# Nanobody replacements against SaeR

The target is the DNA-binding response regulator SaeR, from Bacillota.

Target sequence: MDKNKRETLVNGKRIDLTIKEFDLLWLLASENKRVFSKSELLERVWGYEYDGDANTINVHIFHLREKLQVSDDVPVFIKTVWGLGYKFEMEVTE

Starting nanobody (both chains are numbered sequentially): EVQLVESGGGLVQPGGSLRLSCTASGMILSSYNIGWYRQAPGNQRELAATILVGGILTYADSVKGRFTISRDKNTVYLQMNSLKPEDTAVYYCHLVLTLRTGGTVDYWGQGTQVTVSS

A model of the two together, with the target as the first chain:
């Protein structure tokens, strides 16, 4: 947290993300609209040797969603694809 | 091949302001996570600010409140206010693509020098 603490802003409002929450957000946003499986997210954010609680990704996604929803105006960035995993979804136009 | 081009660096007195720009030909930069990094002589390159898809912004503690990242369709900007000598560095625009094969590709511009001195 301390070394890598960063100020994150959503729609002008400050939120505090843990290092893992930020890394998860970065990964999801790096491939807009791509569905990542839970196992893929665990592997890429926590590493290939992760052997912890399988519910870890669900808890992190829950907290990340809560933090990102700074107001009713903010779109839901992270969506569940039931049976498959999670995605970051934004419509980006020219 | 992606080519990032930074501009806007220069010499400025403490307390001054500069606005950096980063462009890439043929790319819609709002579709990617874009970062500004900086490297002072003898130091490692460090993150200053990022803008993610969807407009989510992140700032290093050392620049928060003084720097503002923003973007157009094709250009990412870094507005630098209240500049200090410690901000002297080469500033780089940075783009990461995630390959479908699982790897990543980093693209860096050539950098633009910012010098803050009295």
């Amino acid at each position: 947290m301390d070394k890598n603490k960063r100020e994150t802003l959503v729609n002008g409002k400050r939120i505090d993300l843990t290092i893992k929450e930020f890394d998860l957000l970065w990964l999801l946003a790096s491939e807009n609209k791509r569905v990542f499986s839970k196992s893929e997210l665990l592997e890429r954010v926590w590493g290939y040797e992760y052997d912890g609680d399988a519910n870890t990704i669900n808890v992190h996604i829950f907290h990340l969603r809560e933090k990102l929803q700074v107001s009713d105006d903010v779109p839901v960035f992270i969506k569940t694809v039931w049976g498959l995993g999670y995605k970051f979804e934004m419509e980006v136009t020219e | 091949e992606v080519q990032l081009v930074e501009s806007g660096g220069g010499l400025v007195q403490p307390g001054g302001s500069l606005r950096l720009s980063c462009t890439a030909s043929g790319m819609i930069l709002s579709s990617y996570n874009i970062g500004w990094y900086r490297q002072a002589p003898g130091n490692q390159r460090e993150l200053a600010a990022t803008i993610l898809v969807g407009g989510i912004l992140t700032y290093a503690d050392s620049v928060k409140g003084r720097f503002t990242i923003s973007r157009d369709k094709n250009t990412v900007y870094l507005q630098m206010n209240s500049l200090k000598p410690e901000d002297t560095a080469v500033y780089y625009c940075h783009l990461v693509l995630t390959l479908r094969t699982g790897g990543t590709v980093d693209y860096w511009g050539q950098g633009t020098q910012v010098t803050v001195s009295s």

All structures and outcomes here are computed, and none has been tested by experiment.

Trial 1. With V53Y and G54R in CDR2, the design ranks worse than the starting baseline. In the baseline, the binder's Val53 rests on target Phe88, while Gly54 grazes target Phe77 and Met90. The variant has no reliable pose. Two much larger side chains may crowd this hydrophobic patch, though their effects cannot be separated.

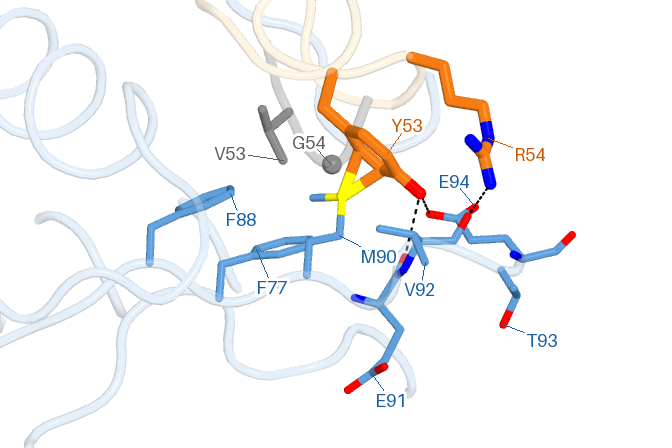
V53Y and G54R near target Phe77, Phe88 and Met90, with old side chains in gray, new ones in orange and target residues in blue. Each close-up shows one of several predicted models, with close polar atoms joined by dashes; the description keeps to bonds found in a majority of the models.

Trial 2. S31F in CDR1 and Y59D in CDR2 send computed binding sharply down. The binder's Ser31 only brushes target Val92, but Tyr59 lies against target Leu9 and forms a backbone hydrogen bond with target Glu7. The variant cannot be placed with confidence. Aspartate removes the ring and brings a negative charge near Glu7, a plausible cause, although Phe31 may contribute.

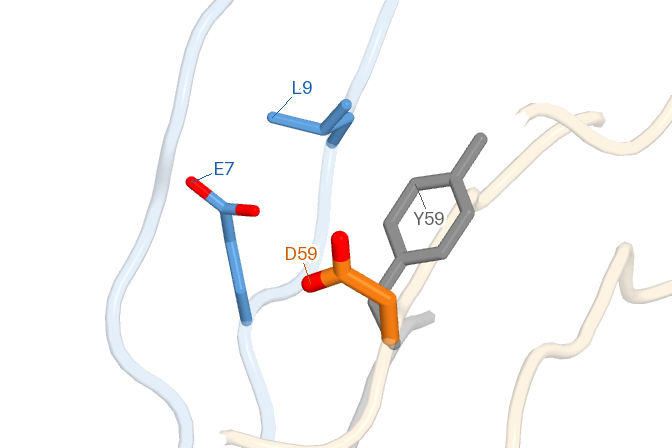
Y59D beside target Glu7 and Leu9, overlaid on the baseline pose.

Trial 3. G54R with L57T, both in CDR2, is predicted to be highly damaging. The binder's Leu57 meets target Leu9 through both a backbone hydrogen bond and nonpolar packing. Threonine could keep the bond but offers less hydrophobic surface. No dependable pose remains, and Arg54, shared with trial 1, is equally suspect.

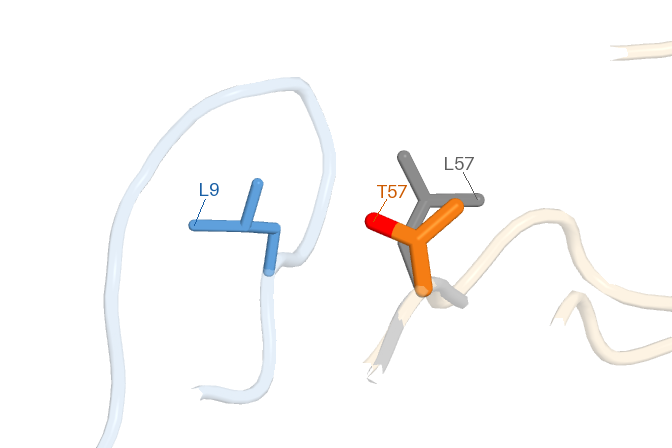
L57T beside target Leu9, overlaid on the baseline pose.

Trial 4. The pair G54D and Y59H ranks worse. Aspartate puts a charge where the binder's Gly54 approaches target Phe77 and Met90, and histidine offers target Leu9 a smaller, more polar ring than Tyr59. Either could be a poor match for these nonpolar neighbors, but the binding mode is too uncertain to tell.

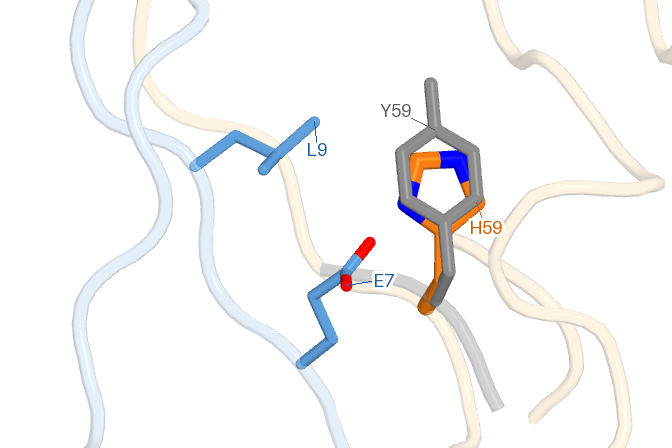
Y59H with target Glu7 and Leu9.

Trial 5. S31N and the CDR3 replacement V96K are predicted to be tolerated, with the ranking about level. The binder's Asn31 sits more fully on target Val92 than serine does, while Lys96, like valine, hardly reaches target Trp26. Both positions seem to have room for a longer polar side chain. The baseline stays as it is.

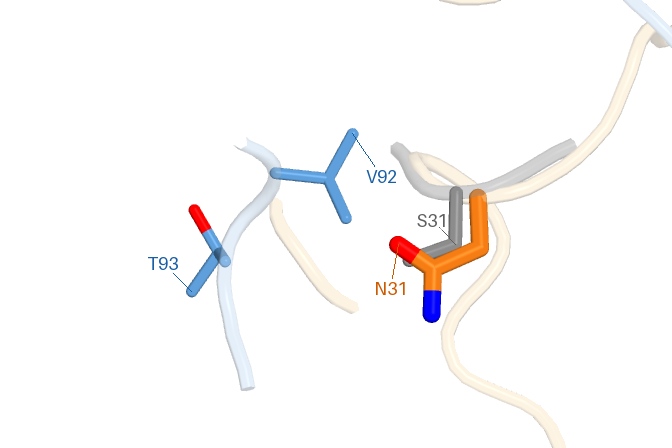
S31N near target Val92 and Thr93.

Trial 6. Computed binding falls steeply with G55I and Y59V in CDR2. The binder's Gly55 and Tyr59 both adjoin target Leu9, the glycine only lightly, and the variant has no trustworthy pose. Isoleucine may crowd the loop or restrict its backbone, and valine may be too short to cover Leu9 as the ring does.

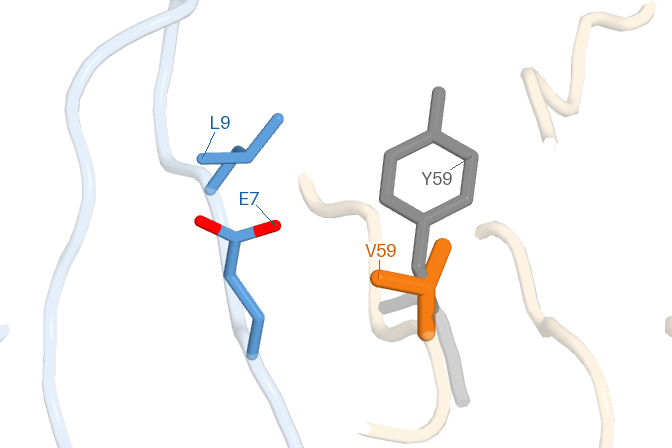
Y59V with target Glu7 and Leu9.

Trial 7. S30R in CDR1 with L97Q in CDR3 ranks better. The binder's Ser30 skims target Val92 and Thr93, and Arg30 extends this light contact to Glu94, whose charge may attract it. Position 97 makes no lasting target contact before or after. Elsewhere, the binder's Leu52 gains packing on target Ala29, Thr58 a hydrogen bond to target Thr8, and the Gly103 backbone one to target Glu31. The gain may therefore reflect a general settling of the interface. Both replacements enter the baseline.

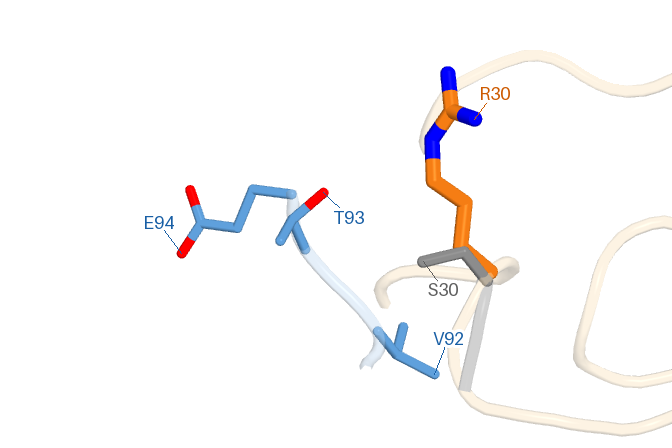
S30R near target Val92, Thr93 and Glu94.

Trial 8. Combining N33D, V53A and G103L, one in each CDR, ranks far worse. In the baseline, the binder's Asn33 hydrogen-bonds to the backbone of target Trp26, Val53 touches target Asn32 and Phe88, and the Gly103 backbone bonds to target Glu31. Aspartate loses the amide's hydrogen-bond donor, alanine shrinks the packing surface, and leucine may strain CDR3. Any of these could explain why no convincing pose is found.

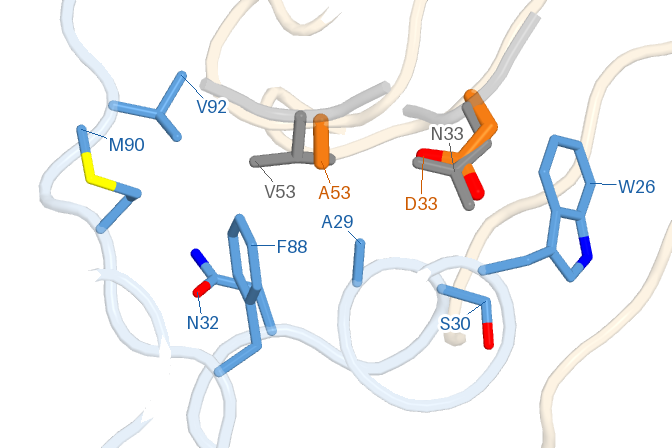
N33D and V53A near target Trp26, Ala29, Asn32 and Phe88, overlaid on the baseline pose.

Trial 9. S31T, N33S and G54Y together lower computed binding greatly. The change at binder position 31, near target Val92, is modest. Serine, however, may fall short of the target backbone that Asn33 reaches, and tyrosine adds a large ring where Gly54 lies near target Phe77 and Met90. The pose is unresolved, so these remain guesses.

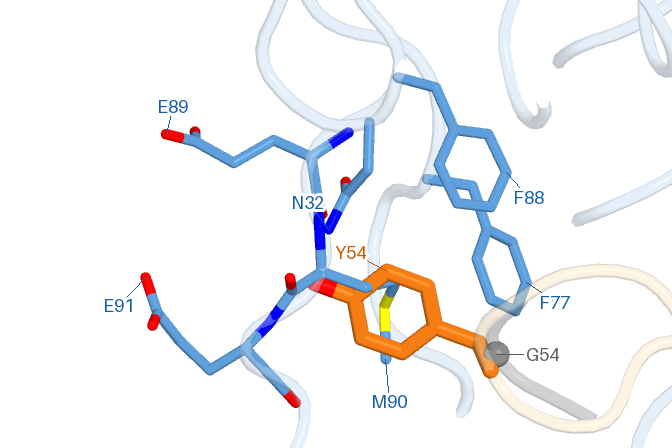
G54Y near target Phe77, Phe88 and Met90, overlaid on the baseline pose.

Trial 10. S31T with the CDR2 replacement T58I is predicted to be advantageous. The binder's Thr31 now leans on target Val92. Ile58 gives up threonine's hydrogen bond to target Thr8 but packs against it, keeps Arg6 and Phe22, and reaches Trp26. A larger nonpolar side chain plausibly suits this aromatic surface. The binder's Leu47 also gains target Trp26, and Arg30 bonds to the backbone of target Thr93. Binder Asn33 loses its packing on target Trp26 and Ala29, and its hydrogen bond moves from the Trp26 backbone to that of Ala29. This design becomes the baseline.

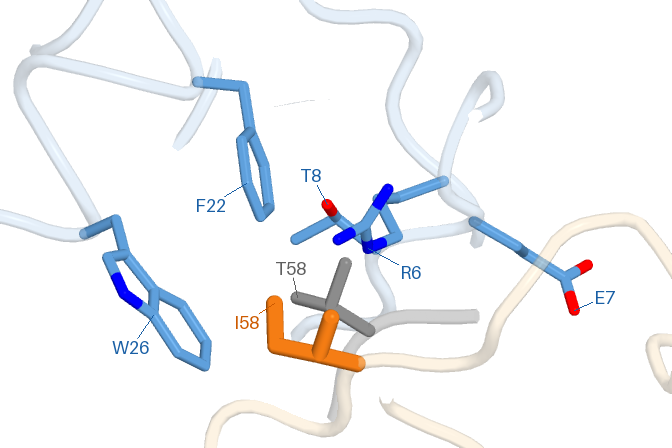
T58I among target Arg6, Thr8, Phe22 and Trp26.

Trial 11. The set R30L, I56T and Y59V ranks far below the baseline. Leucine cannot make side-chain hydrogen bonds like those Arg30 may be offering the backbone of target Thr93 and Glu94. Thr56 brings a hydroxyl to the hydrophobic cluster of target Val10, Leu25, Phe77 and Phe88, where Ile56 sits, and Val59 again removes the ring from target Leu9. No credible pose emerges to distinguish these possible costs.

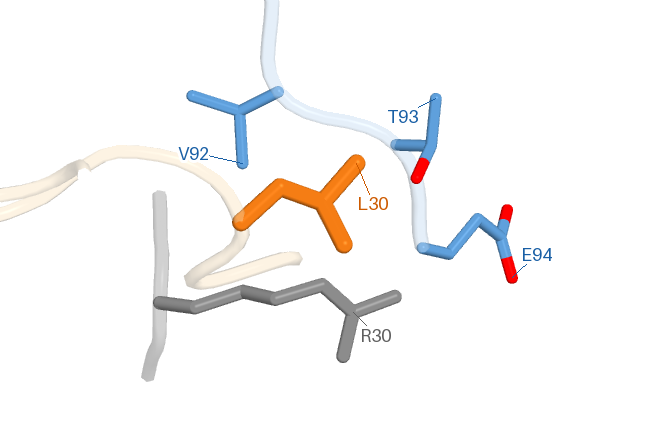
R30L near target Val92, Thr93 and Glu94, overlaid on the baseline pose.

Trial 12. Computed binding goes down with R30E, T31K and L52I. The binder's Glu30 still touches target Val92 and hydrogen-bonds to Thr93, but loses Glu94, perhaps through charge repulsion. Lys31 keeps the contact with target Val92, and Ile52 fits more closely than leucine against target Leu25, Trp26 and Ala29. However, the binder's Asn33 loses its bond to target Ala29, and Leu47 leaves target Trp26. Closer packing at one position may be outweighed by losses around it.

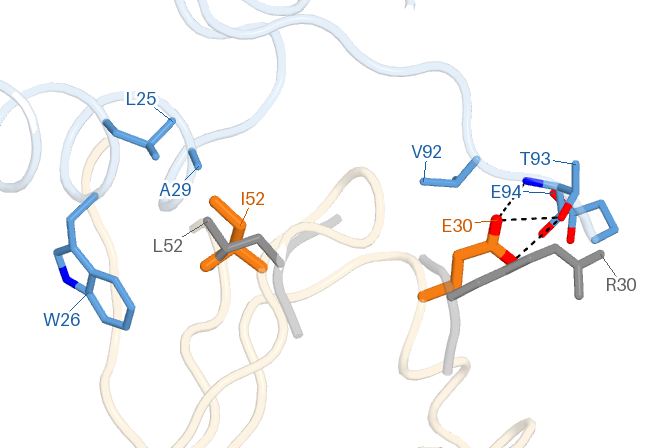
R30E and L52I with target Leu25, Trp26, Ala29, Thr93 and Glu94.

Trial 13. N33S with V96Q is predicted to be damaging. The binder's Asn33 hydrogen-bonds to the backbone of target Ala29, whereas Ser33 holds no steady contact. Gln96, like valine, only grazes target Ser30. The binder's Ile28 and Leu47 also lose target Glu94 and Arg6, respectively. The missing hydrogen bond is the likeliest explanation, with serine apparently too short to make it.

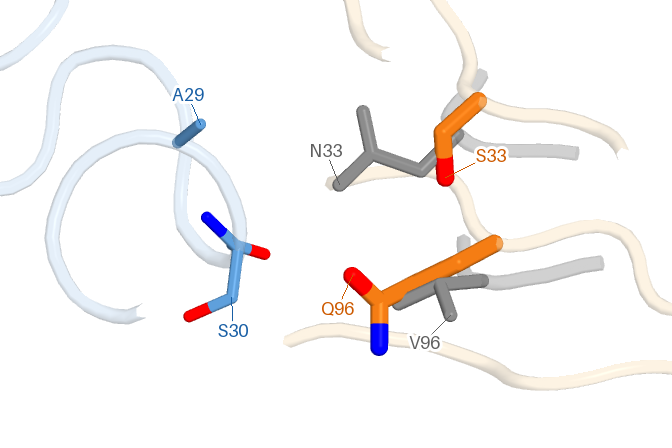
N33S and V96Q near target Ala29 and Ser30.

Trial 14. With L52F, Y59F and V96K, computed binding goes up. The binder's Phe52 packs on target Trp26 and Ala29, which leucine only brushes, and Lys96 now rests on target Ser30. Phe59 keeps both the backbone bond to target Glu7 and the packing on Leu9, so the tyrosine hydroxyl appears dispensable. Binder Val53 gains target Asn32, while Ile28 and Thr31 lose their packing on target Glu94 and Val92. V96K gave no net gain in trial 5, which hints at the new ring at 52, but nothing isolates it. All three join the baseline.

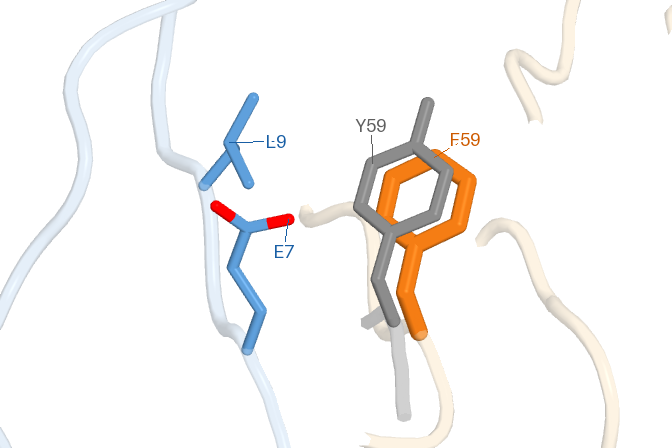
Y59F with target Glu7 and Leu9.

Trial 15. T31V with the CDR3 replacement T104L ranks far worse. Each trades a hydroxyl-bearing side chain for a nonpolar one, yet Val31 still skims target Val92 and Leu104 still lies on target Glu31. These contacts explain little. The binder's Tyr32 gains contacts with target Ala29 and Asn32, while Asn33 loses its bond to Ala29, Val53 loses Asn32 and Ile56 loses target Val10. This suggests an unfavorable shift of the loops.

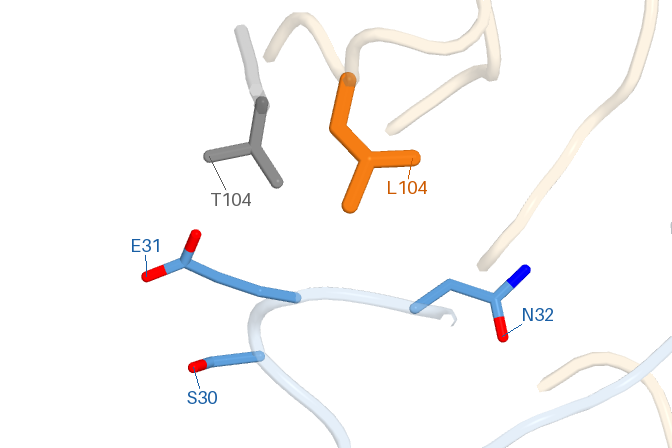
T104L near target Ser30, Glu31 and Asn32.

Trial 16. R30S, T31N and I58T are predicted to be strongly damaging together. The binder's Ser30 lacks even arginine's light contact with target Val92. Thr58 keeps target Thr8 and Phe22 but loses Arg6 and Trp26. Binder Asn31 packs on target Val92 and bonds to the Thr93 backbone, and Leu57 regains packing on target Leu9, without making up the difference. Together with trial 10, this supports isoleucine at 58, although position 30 may share the responsibility.

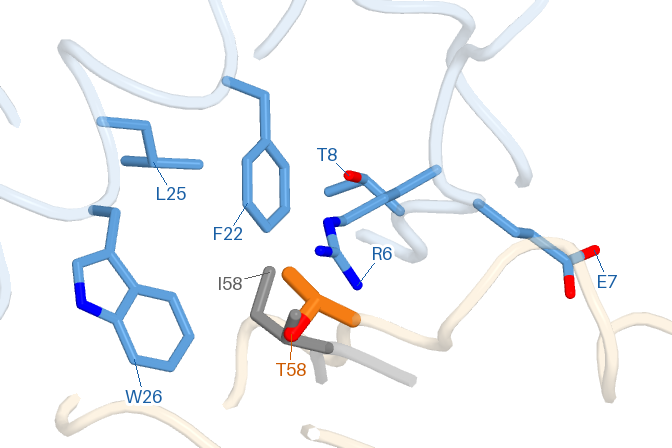
I58T among target Arg6, Thr8, Phe22 and Trp26.

Trial 17. F52A and G54W bring a large drop in computed binding. Alanine removes the binder's ring from target Trp26 and Ala29, while tryptophan adds bulk beside target Phe77 and Met90. The variant has no well-defined pose. Every variant that replaces Gly54 behaves this way, which suggests a need for glycine, though each carries other replacements too.

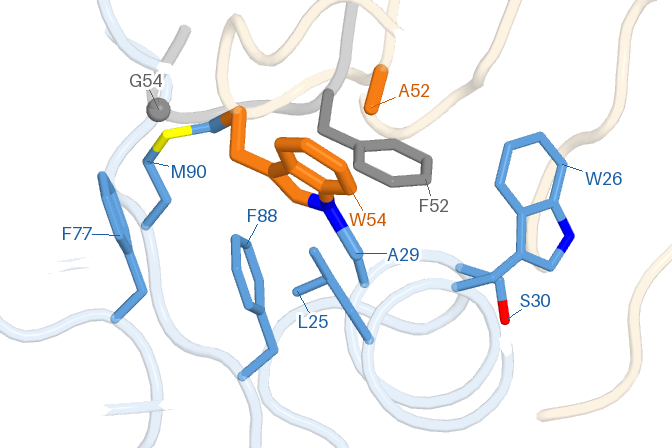
G54W and F52A near target Trp26, Ala29, Phe77 and Met90.

The best design overall comes from trial 14 and carries S30R, S31T, L52F, T58I, Y59F, V96K and L97Q. It ranks far better than the start, and its interface is predicted with confidence.

Final nanobody: EVQLVESGGGLVQPGGSLRLSCTASGMILRTYNIGWYRQAPGNQRELAATIFVGGILIFADSVKGRFTISRDKNTVYLQMNSLKPEDTAVYYCHLKQTLRTGGTVDYWGQGTQVTVSS

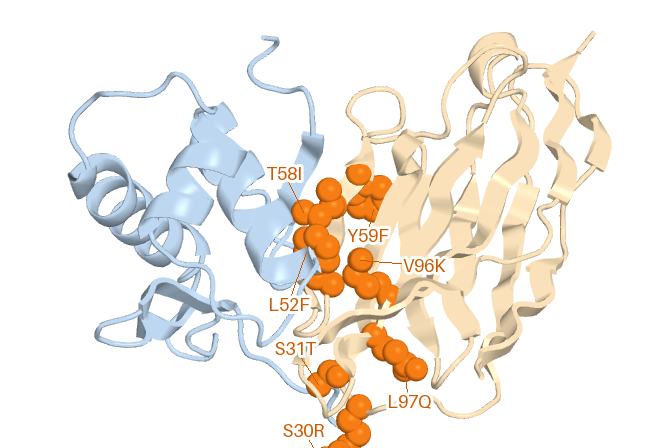
The final complex, with the target in pale blue, the binder in pale orange and side chains that differ from the start as orange spheres.

The predictions favor a binder whose interface is carried by a largely hydrophobic CDR2. Target Trp26 is covered by the binder's Leu47, Thr50, Phe52 and Ile58, with an aromatic ring at 52 and a branched nonpolar side chain at 58 in the best combination. Ile56 occupies the cluster of target Val10, Leu25, Phe77 and Phe88, and Val53 meets target Asn32 and Met90. The backbones of binder residues 57, 59 and 61 pair with target Leu9, Glu7 and Lys5, and position 59 appears to need phenylalanine or tyrosine against Leu9.

Around this core, the predictions favor binder Asn33 for its bond to the target Ala29 backbone, Lys96 against target Ser30, Thr104 against target Glu31 and, less certainly, arginine at 30. They disfavor replacing Gly54 or Gly55, shortening or charging Asn33, and putting smaller or more polar side chains at 52 and 56 to 59. Every trial combines replacements, so these preferences are inferences, strongest where several variants agree.